# A minibinder for a Caenorhabditis T20D4.11-like protein

The starting design is a 64-residue, three-helix minibinder that lays its second and third helices against a helical face of a *Caenorhabditis* T20D4.11-like domain-containing protein. All structures and binding outcomes here are computed, not measured.

Target: MRILLKFVFIATLSVTFAEKDCSIADSFQAISCRLRASEFAGTFDKLDETDSEKMSEFRKSCKSIDNCMDEIGHCIQDEQATKGLNAIKSFCSIMNFLSTEMTDCDEQWNQEESECYASWNPFQNDKDLREGNDVEGVCGKFFGRNDCLKQEIVDTCGSRDWEKFKNYFLELNDAVKQCDFYGTI

Starting binder: MTLEELKERVRERLRERIPPDSPQYELAERVLEEGYEFFLEHADELSEDEKEAFRDEFISYLDD

A model of the two together, with the target as the first chain:
């Protein structure tokens, strides 16, 4: 699934303190959760969707982070840390969706010959930041120029796969607070 | 295993998995140091069971 290689910039954020209703033991779990998240973010550029062992480790890390967020996420008061952990959770949901529910679509969708897919970069990257490229240009092409990804997925795989694909990526967009679409998508 | 030895084992795992010149490594190192300092700050308040729970969290991390 080559689509997985396009998304390598989810940041993790430090968690400094639990809420006052949380115990010292909850704080130890929060520290452990922060370490798992930091390691996960640090390995994104090594992610290889064609290597089943690396994908198994990725899914295990995603489950580990999801579990610790369920257990002690309410103890995390740092807004930036919460946003980072939610972004990881959304990214893990995208990867799980792409590797399970979208496999039939991926087999039919000739991504290697798609100019739309090749040019698709929905999230501002390090190059854009260094060059001062504004987010309006990225958001205007969130699903490709003139929504070309929508057309390709609908034509190849059907509207239901498109709606799921769209909603998963919009959830990640909301978690990282990049694009404000005001309900226009 | 002492707490210092455990902390160093965690640091070694981070070095193996995260590019050491990356911002992500700097963040992970900071999280590790903050966790260790948090434990030391509260050490006088902790029961022996709570100290063991702290070690168990890092051991659990290393086993994953």
């Amino acid at each position: 699934m080559r689509i997985l290689l396009k998304f390598v910039f989810i940041a993790t954020l430090s968690v400094t303190f639990a809420e006052k209703d949380c115990s010292i033991a909850d704080s130890f779990q929060a520290i452990s959760c922060r370490l798992r998240a930091s390691e996960f973010a640090g390995t994104f550029d090594k992610l290889d969707e064609t290597d089943s062992e690396k994908m198994s480790e990725f899914r295990k890390s995603c489950k580990s982070i999801d579990n610790c967020m369920d257990e002690i996420g309410h103890c995390i008061q740092d807004e930036q840390a919460t946003k980072g952990l939610n972004a990881i959770k959304s990214f893990c949901s995208i990867m799980n969706f792409l590797s399970t529910e979208m496999t039939d679509c991926d087999e039919q969708w000739n991504q290697e010959e798609s100019e739309c897919y090749a040019s698709w970069n929905p999230f501002q990257n390090d190059k854009d930041l260094r060059e001062g490229n504004d987010v309006e240009g990225v958001c205007g092409k969130f699903f490709g120029r003139n929504d070309c990804l929508k057309q390709e997925i609908v034509d190849t795989c059907g509207s239901r796969d498109w709606e799921k694909f769209k909603n998963y990526f919009l959830e990640l967009n909301d978690a990282v607070k990049q694009c404000d679409f005001y309900g226009t998508i | 295993m002492t707490l210092e030895e455990l902390k160093e084992r965690v640091r070694e795992r981070l070095r193996e998995r995260i590019p050491p010149d990356s911002p992500q490594y700097e963040l992970a190192e900071r999280v590790l140091e903050e966790g260790y300092e948090f434990f030391l700050e509260h050490a006088d308040e902790l029961s022996e069971d709570e100290k063991e729970a702290f070690r168990d969290e890092f051991i659990s991390y290393l086993d994953d």

The binder's F38, F39, L46 and F54 gather around target F28, while its V31, F58 and Y61 meet target L35. Salt bridges link binder R13 and R17 to target E39, and binder D64 to target R36. Each round mutates the parent sequence, the best binder so far.

## The hydrophobic patch and its borders

Round 1 introduces I18L/L27E/F54M, which is predicted to be advantageous. In helix 2, L27 only grazed target S38, whereas E27 hydrogen-bonds to target T16 and forms a salt bridge with target R34. The flexible M54 keeps phenylalanine's contact with target F28 and adds target I24. In the loop, L18 preserves the packing against target E39 and G42. Either the charge pairing or the wider packing could explain the gain, and all three mutations enter the parent sequence.

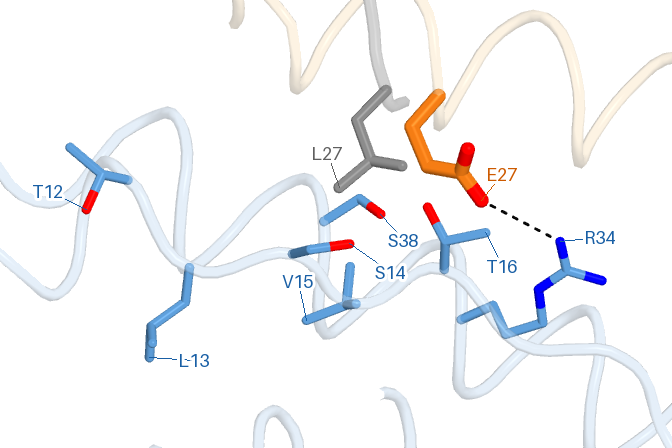
L27E near target T16 and R34, with the old side chain gray, the new one orange and target residues blue. Dashes in these pictures mark polar contacts in a single prediction; the text follows the consensus of the predictions, so the two can differ.

In round 2, E45P/L46F is expected to reduce affinity. F46 touches target I24 as leucine did, but binder positions 45 and 42 both lose hold of it. Proline may distort the end of helix 2, since it cannot donate a backbone hydrogen bond. The parent sequence stands.

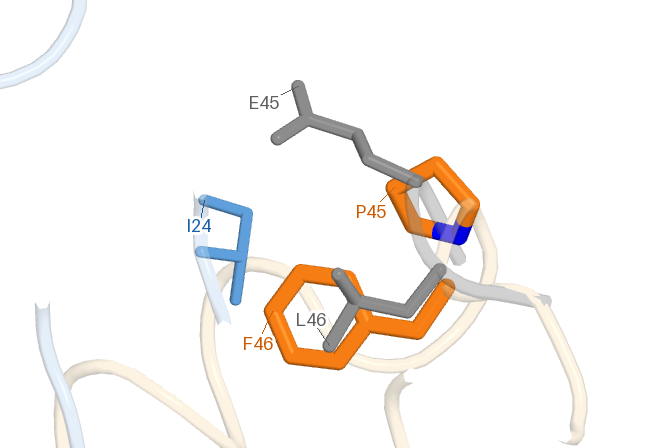
E45P/L46F beside target I24, with the old binder laid onto the new pose.

R30A/F58I, in round 3, is predicted to be tolerated, with no net change. Alanine removes a positive charge near target R34, while I58 retains target F28 but loses target L35. The effects may be small or may cancel, and neither mutation is kept.

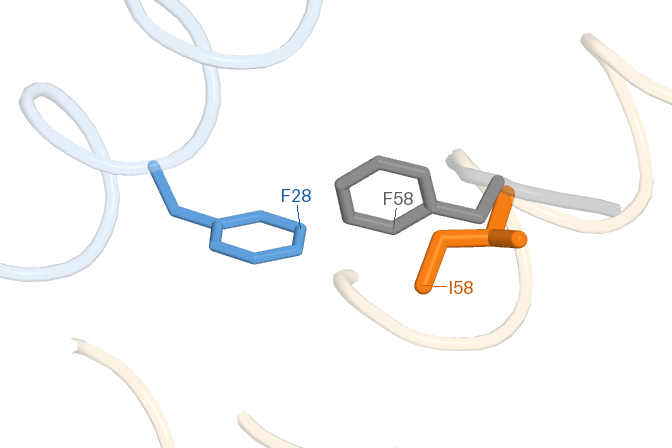
F58I beside target F28, with the old binder laid onto the new pose.

Round 4 tries L18Y/E27D, predicted to be severely damaging. No reliable binding pose emerges, so contacts cannot be compared. Tyrosine might crowd the surface at target E39 and G42, or the shorter aspartate might fall short of target T16 and R34. Both are discarded.

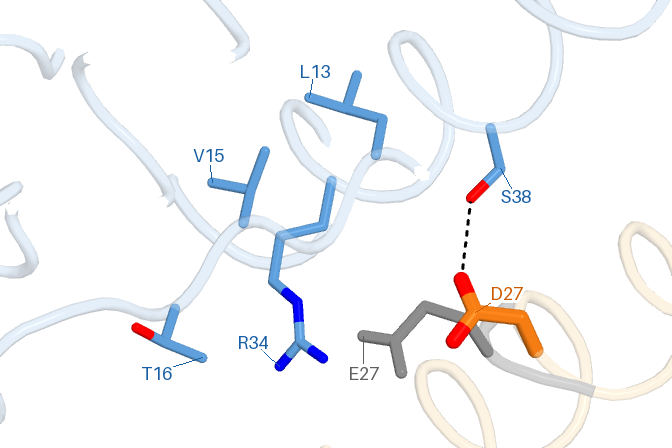
E27D near target T16, R34 and S38.

## Around target L35 and R36

Affinity is expected to fall with round 5's H42Y/M54F/Y61G. In helix 3, Y61 lay across target L35, R36 and E39 and hydrogen-bonded to the last of these. Glycine leaves almost none of that contact, and binder D64 also loses its salt bridge. Y42 still meets target I24, but F54 does not. Removing the ring at 61 is a plausible main cause, and the set is dropped.

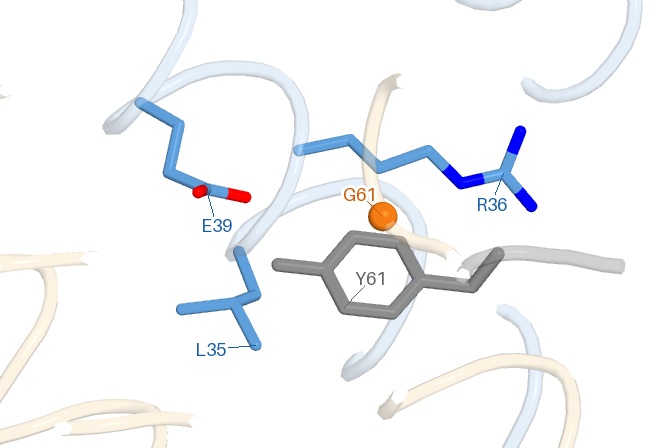
Y61G opposite target L35, R36 and E39.

Round 6 brings V31L/E57D, which is expected to enhance affinity. L31 meets the same target residues as valine, I31, R34 and L35, and neighboring binder side chains gain packing on target I31 and L35. E57 lay near the like-charged target E71. The shorter D57 avoids it, keeps the hydrogen bond to target S32, and gains a salt bridge and a backbone hydrogen bond with target R36. Fuller packing and better charge placement may both contribute, and the pair joins the parent sequence.

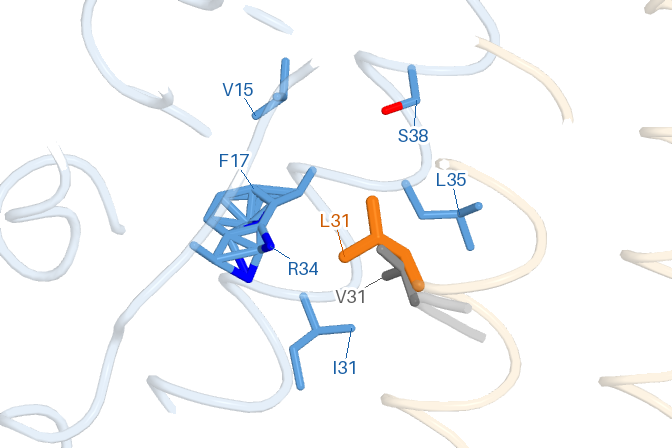
V31L against target I31, R34 and L35.

For round 7, R13N/Q24I/Y61H is predicted to be tolerated, leaving affinity about level. N13 gives up the salt bridge to target E39. I24 still rests on target A41 and G42 but cannot make glutamine's hydrogen bond to the backbone of target A11. H61 preserves packing on target L35 and R36 and the hydrogen bond to E39, suggesting that a smaller polar ring can serve here. None is adopted.

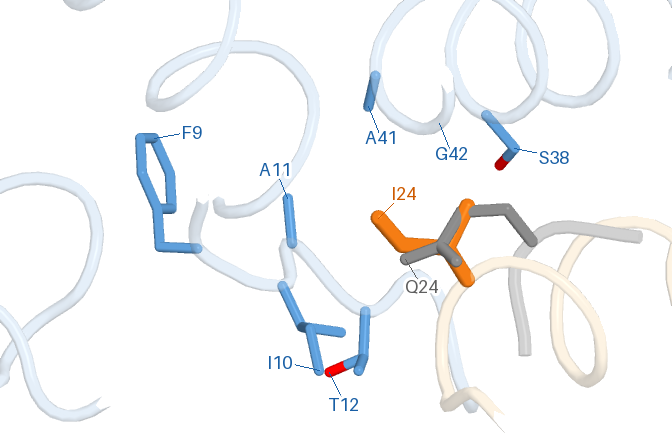
Q24I near target A11, A41 and G42.

## Around target R34 and E39

E27K/D57E, in round 8, is expected to reduce affinity sharply. E57 keeps the bond to target S32 and the salt bridge to target R36, but loses the backbone hydrogen bond. In the current parent sequence E27 only brushes target R34 and its neighbors, and K27 merely skims target L13 and S14. These modest changes hardly explain so large a loss, although reversing a charge near an arginine may be costly. The pair is rejected.

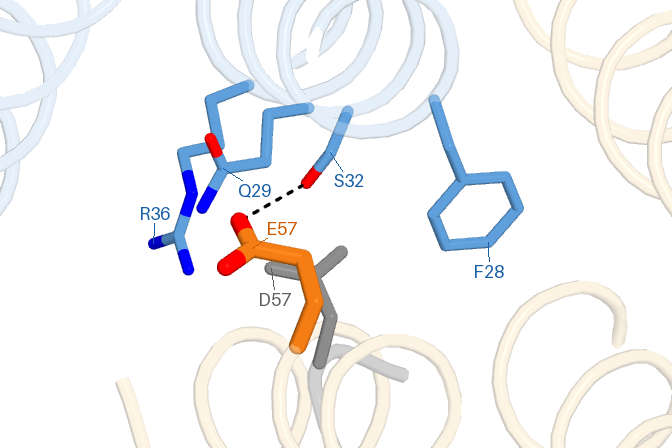
D57E beside target F28, S32 and R36.

Round 9 tests R13M/R17K/F58Y, predicted to be tolerated without gain. M13 loses the salt bridge to target E39, but K17 maintains its own and adds a backbone hydrogen bond with target K46. Y58 packs against target F28 as phenylalanine did. Together with round 7, this suggests that binder R13 is dispensable while position 17 stays positive. The parent sequence is unchanged.

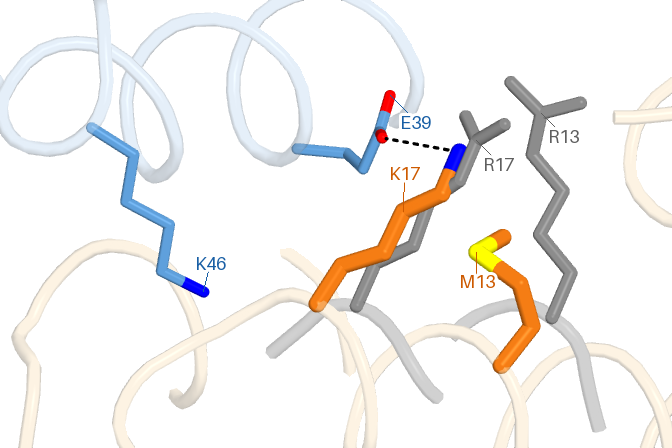
R13M/R17K near target E39 and K46.

The round 10 set, E27L/E34R/G35R, is predicted to be highly damaging. L27 gains packing on target L13 and S38, and the binder's R35 reaches target F28 and I31, which glycine scarcely touched. Binder position 34, however, largely loses target I31. Removing two acids and adding two arginines probably suits this region poorly, given target R34 and the greasy surface beside it. None is retained.

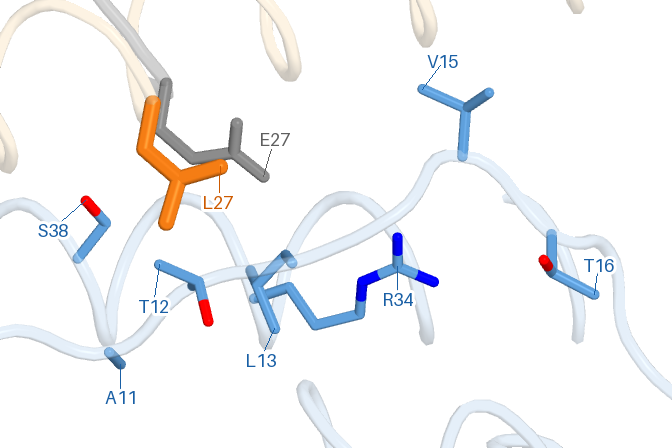
E27L near target L13, R34 and S38.

A large loss of affinity is expected from R13H/L18F/L31S in round 11. S31 hydrogen-bonds to target R34 but no longer reaches target I31, leaving a small polar group where leucine covered hydrophobic surface. F18 trades target G42 for S38, and H13 loses the salt bridge to target E39. Since that bridge was expendable earlier, positions 18 and 31 are the likelier causes. The set is discarded.

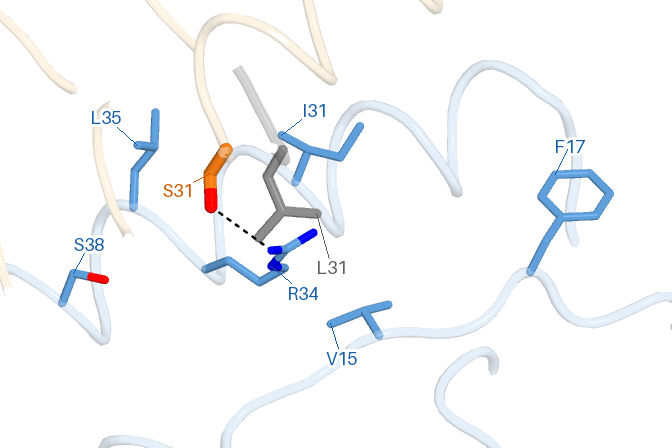
L31S against target I31, R34 and L35.

## The ends and middle of helix 2

In round 12, Q24S/L46D is predicted to be severely damaging, and no dependable pose is found. Serine may be too short to replace Q24 against target A11, A41 and G42, while aspartate puts a charge where L46 touched the hydrophobic target I24. Either could be responsible, and neither is kept.

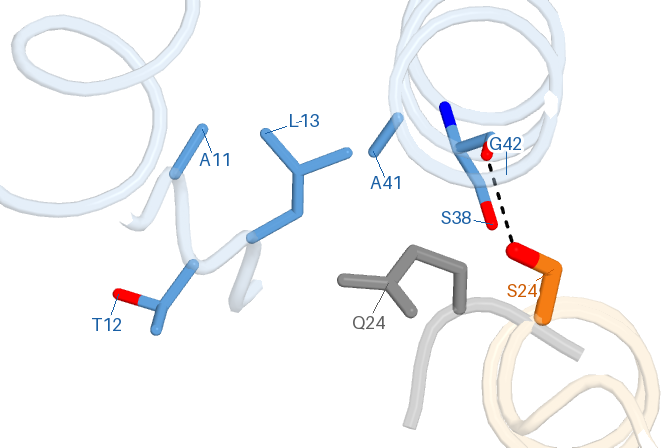
Q24S near target A11, A41 and G42.

Round 13's A28H/H42V is expected to reduce affinity greatly. V42 retains the contact with target I24. H28 presses on target L35 and E39, which alanine only approached, while binder L31 and E34 lose target I31 and binder L14 loses target E39. The added bulk may wedge the surfaces apart. The parent sequence stays.

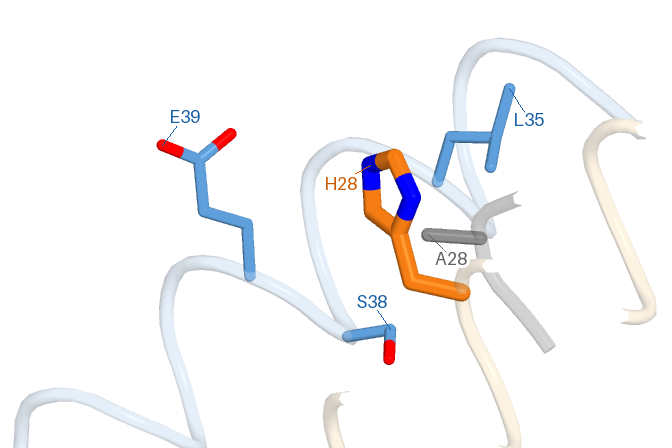
A28H facing target L35, S38 and E39.

## Around target F28

G35A/F58W, in round 14, is predicted to be advantageous. Alanine's methyl group packs against target F28 and I31, barely reached by glycine, and alanine also generally stabilizes helices. W58 keeps the contact with target F28 and adds a hydrogen bond to target S32, which phenylalanine's ring cannot supply. Binder L3 now touches target F28 too. Their separate contributions are unknown, and both mutations are carried forward.

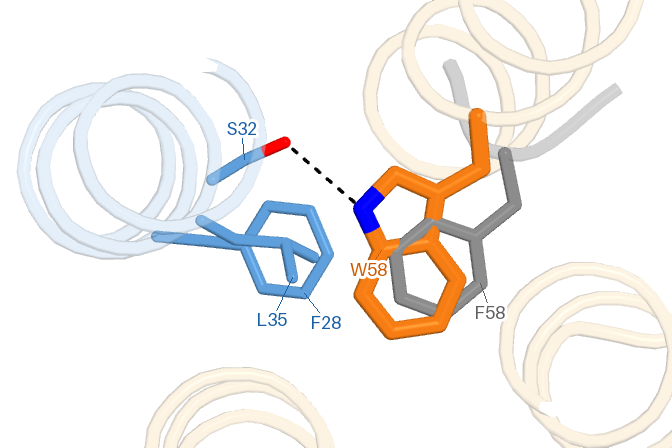
F58W beside target F28, S32 and L35.

Round 15 applies L14F/A35K/A53K, which is expected to reduce affinity. In helix 1, F14 shifts from target E39 to L35, and K53, like alanine, only grazes target Q29. K35 keeps target I31 but loses F28, suggesting that a long, charged side chain fits this hydrophobic spot poorly. The set is dropped.

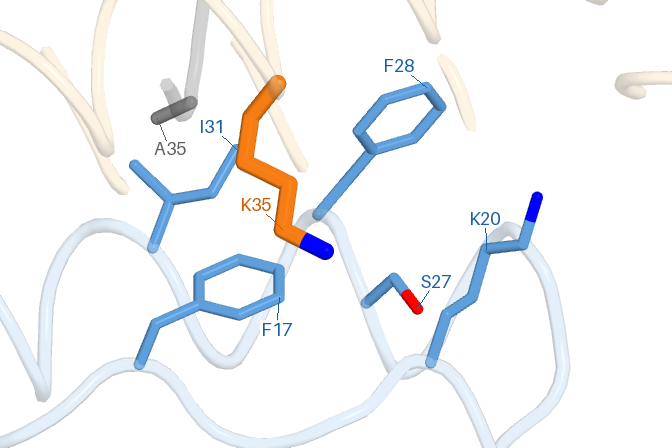
A35K near target F28 and I31.

## What the target wants

The best design comes from round 14. It carries I18L/L27E/V31L/G35A/F54M/E57D/F58W and is predicted to bind far better than the start, with a confidently modelled interface.

Final binder: MTLEELKERVRERLRERLPPDSPQYEEAERLLEEAYEFFLEHADELSEDEKEAMRDDWISYLDD

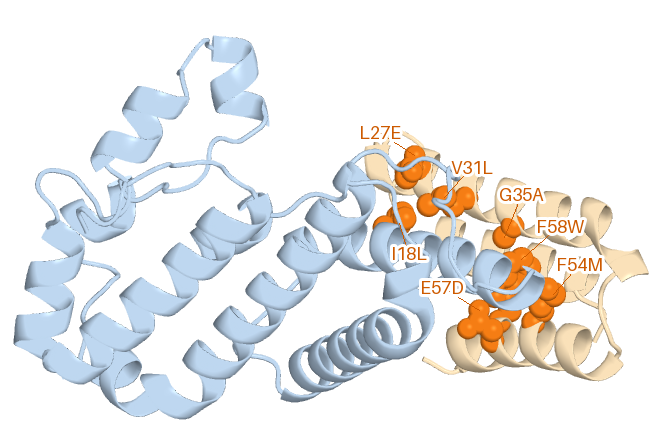
The final complex, with the target pale blue, the binder pale orange and side chains that differ from the start as orange spheres.

Because mutations came in groups, preferences at single positions are inferences. The predictions favor hydrophobic coverage of target I24, F28, I31 and L35, supplied by binder L31, A35, F38, F39, L46, M54 and W58. Around this core, they favor a short acid at binder position 57 for target S32 and R36, a positive charge at 17 for target E39, and a hydrogen-bonding ring at 61. Glutamate at 27 also appears preferred, although it makes no steady contact in the final model.

The predictions argue against aromatic bulk at binder positions 18 and 28, small polar or acidic replacements at 31 and 46, long basic side chains at 35, proline at 45, glycine at 61, and added positive charge near target R34.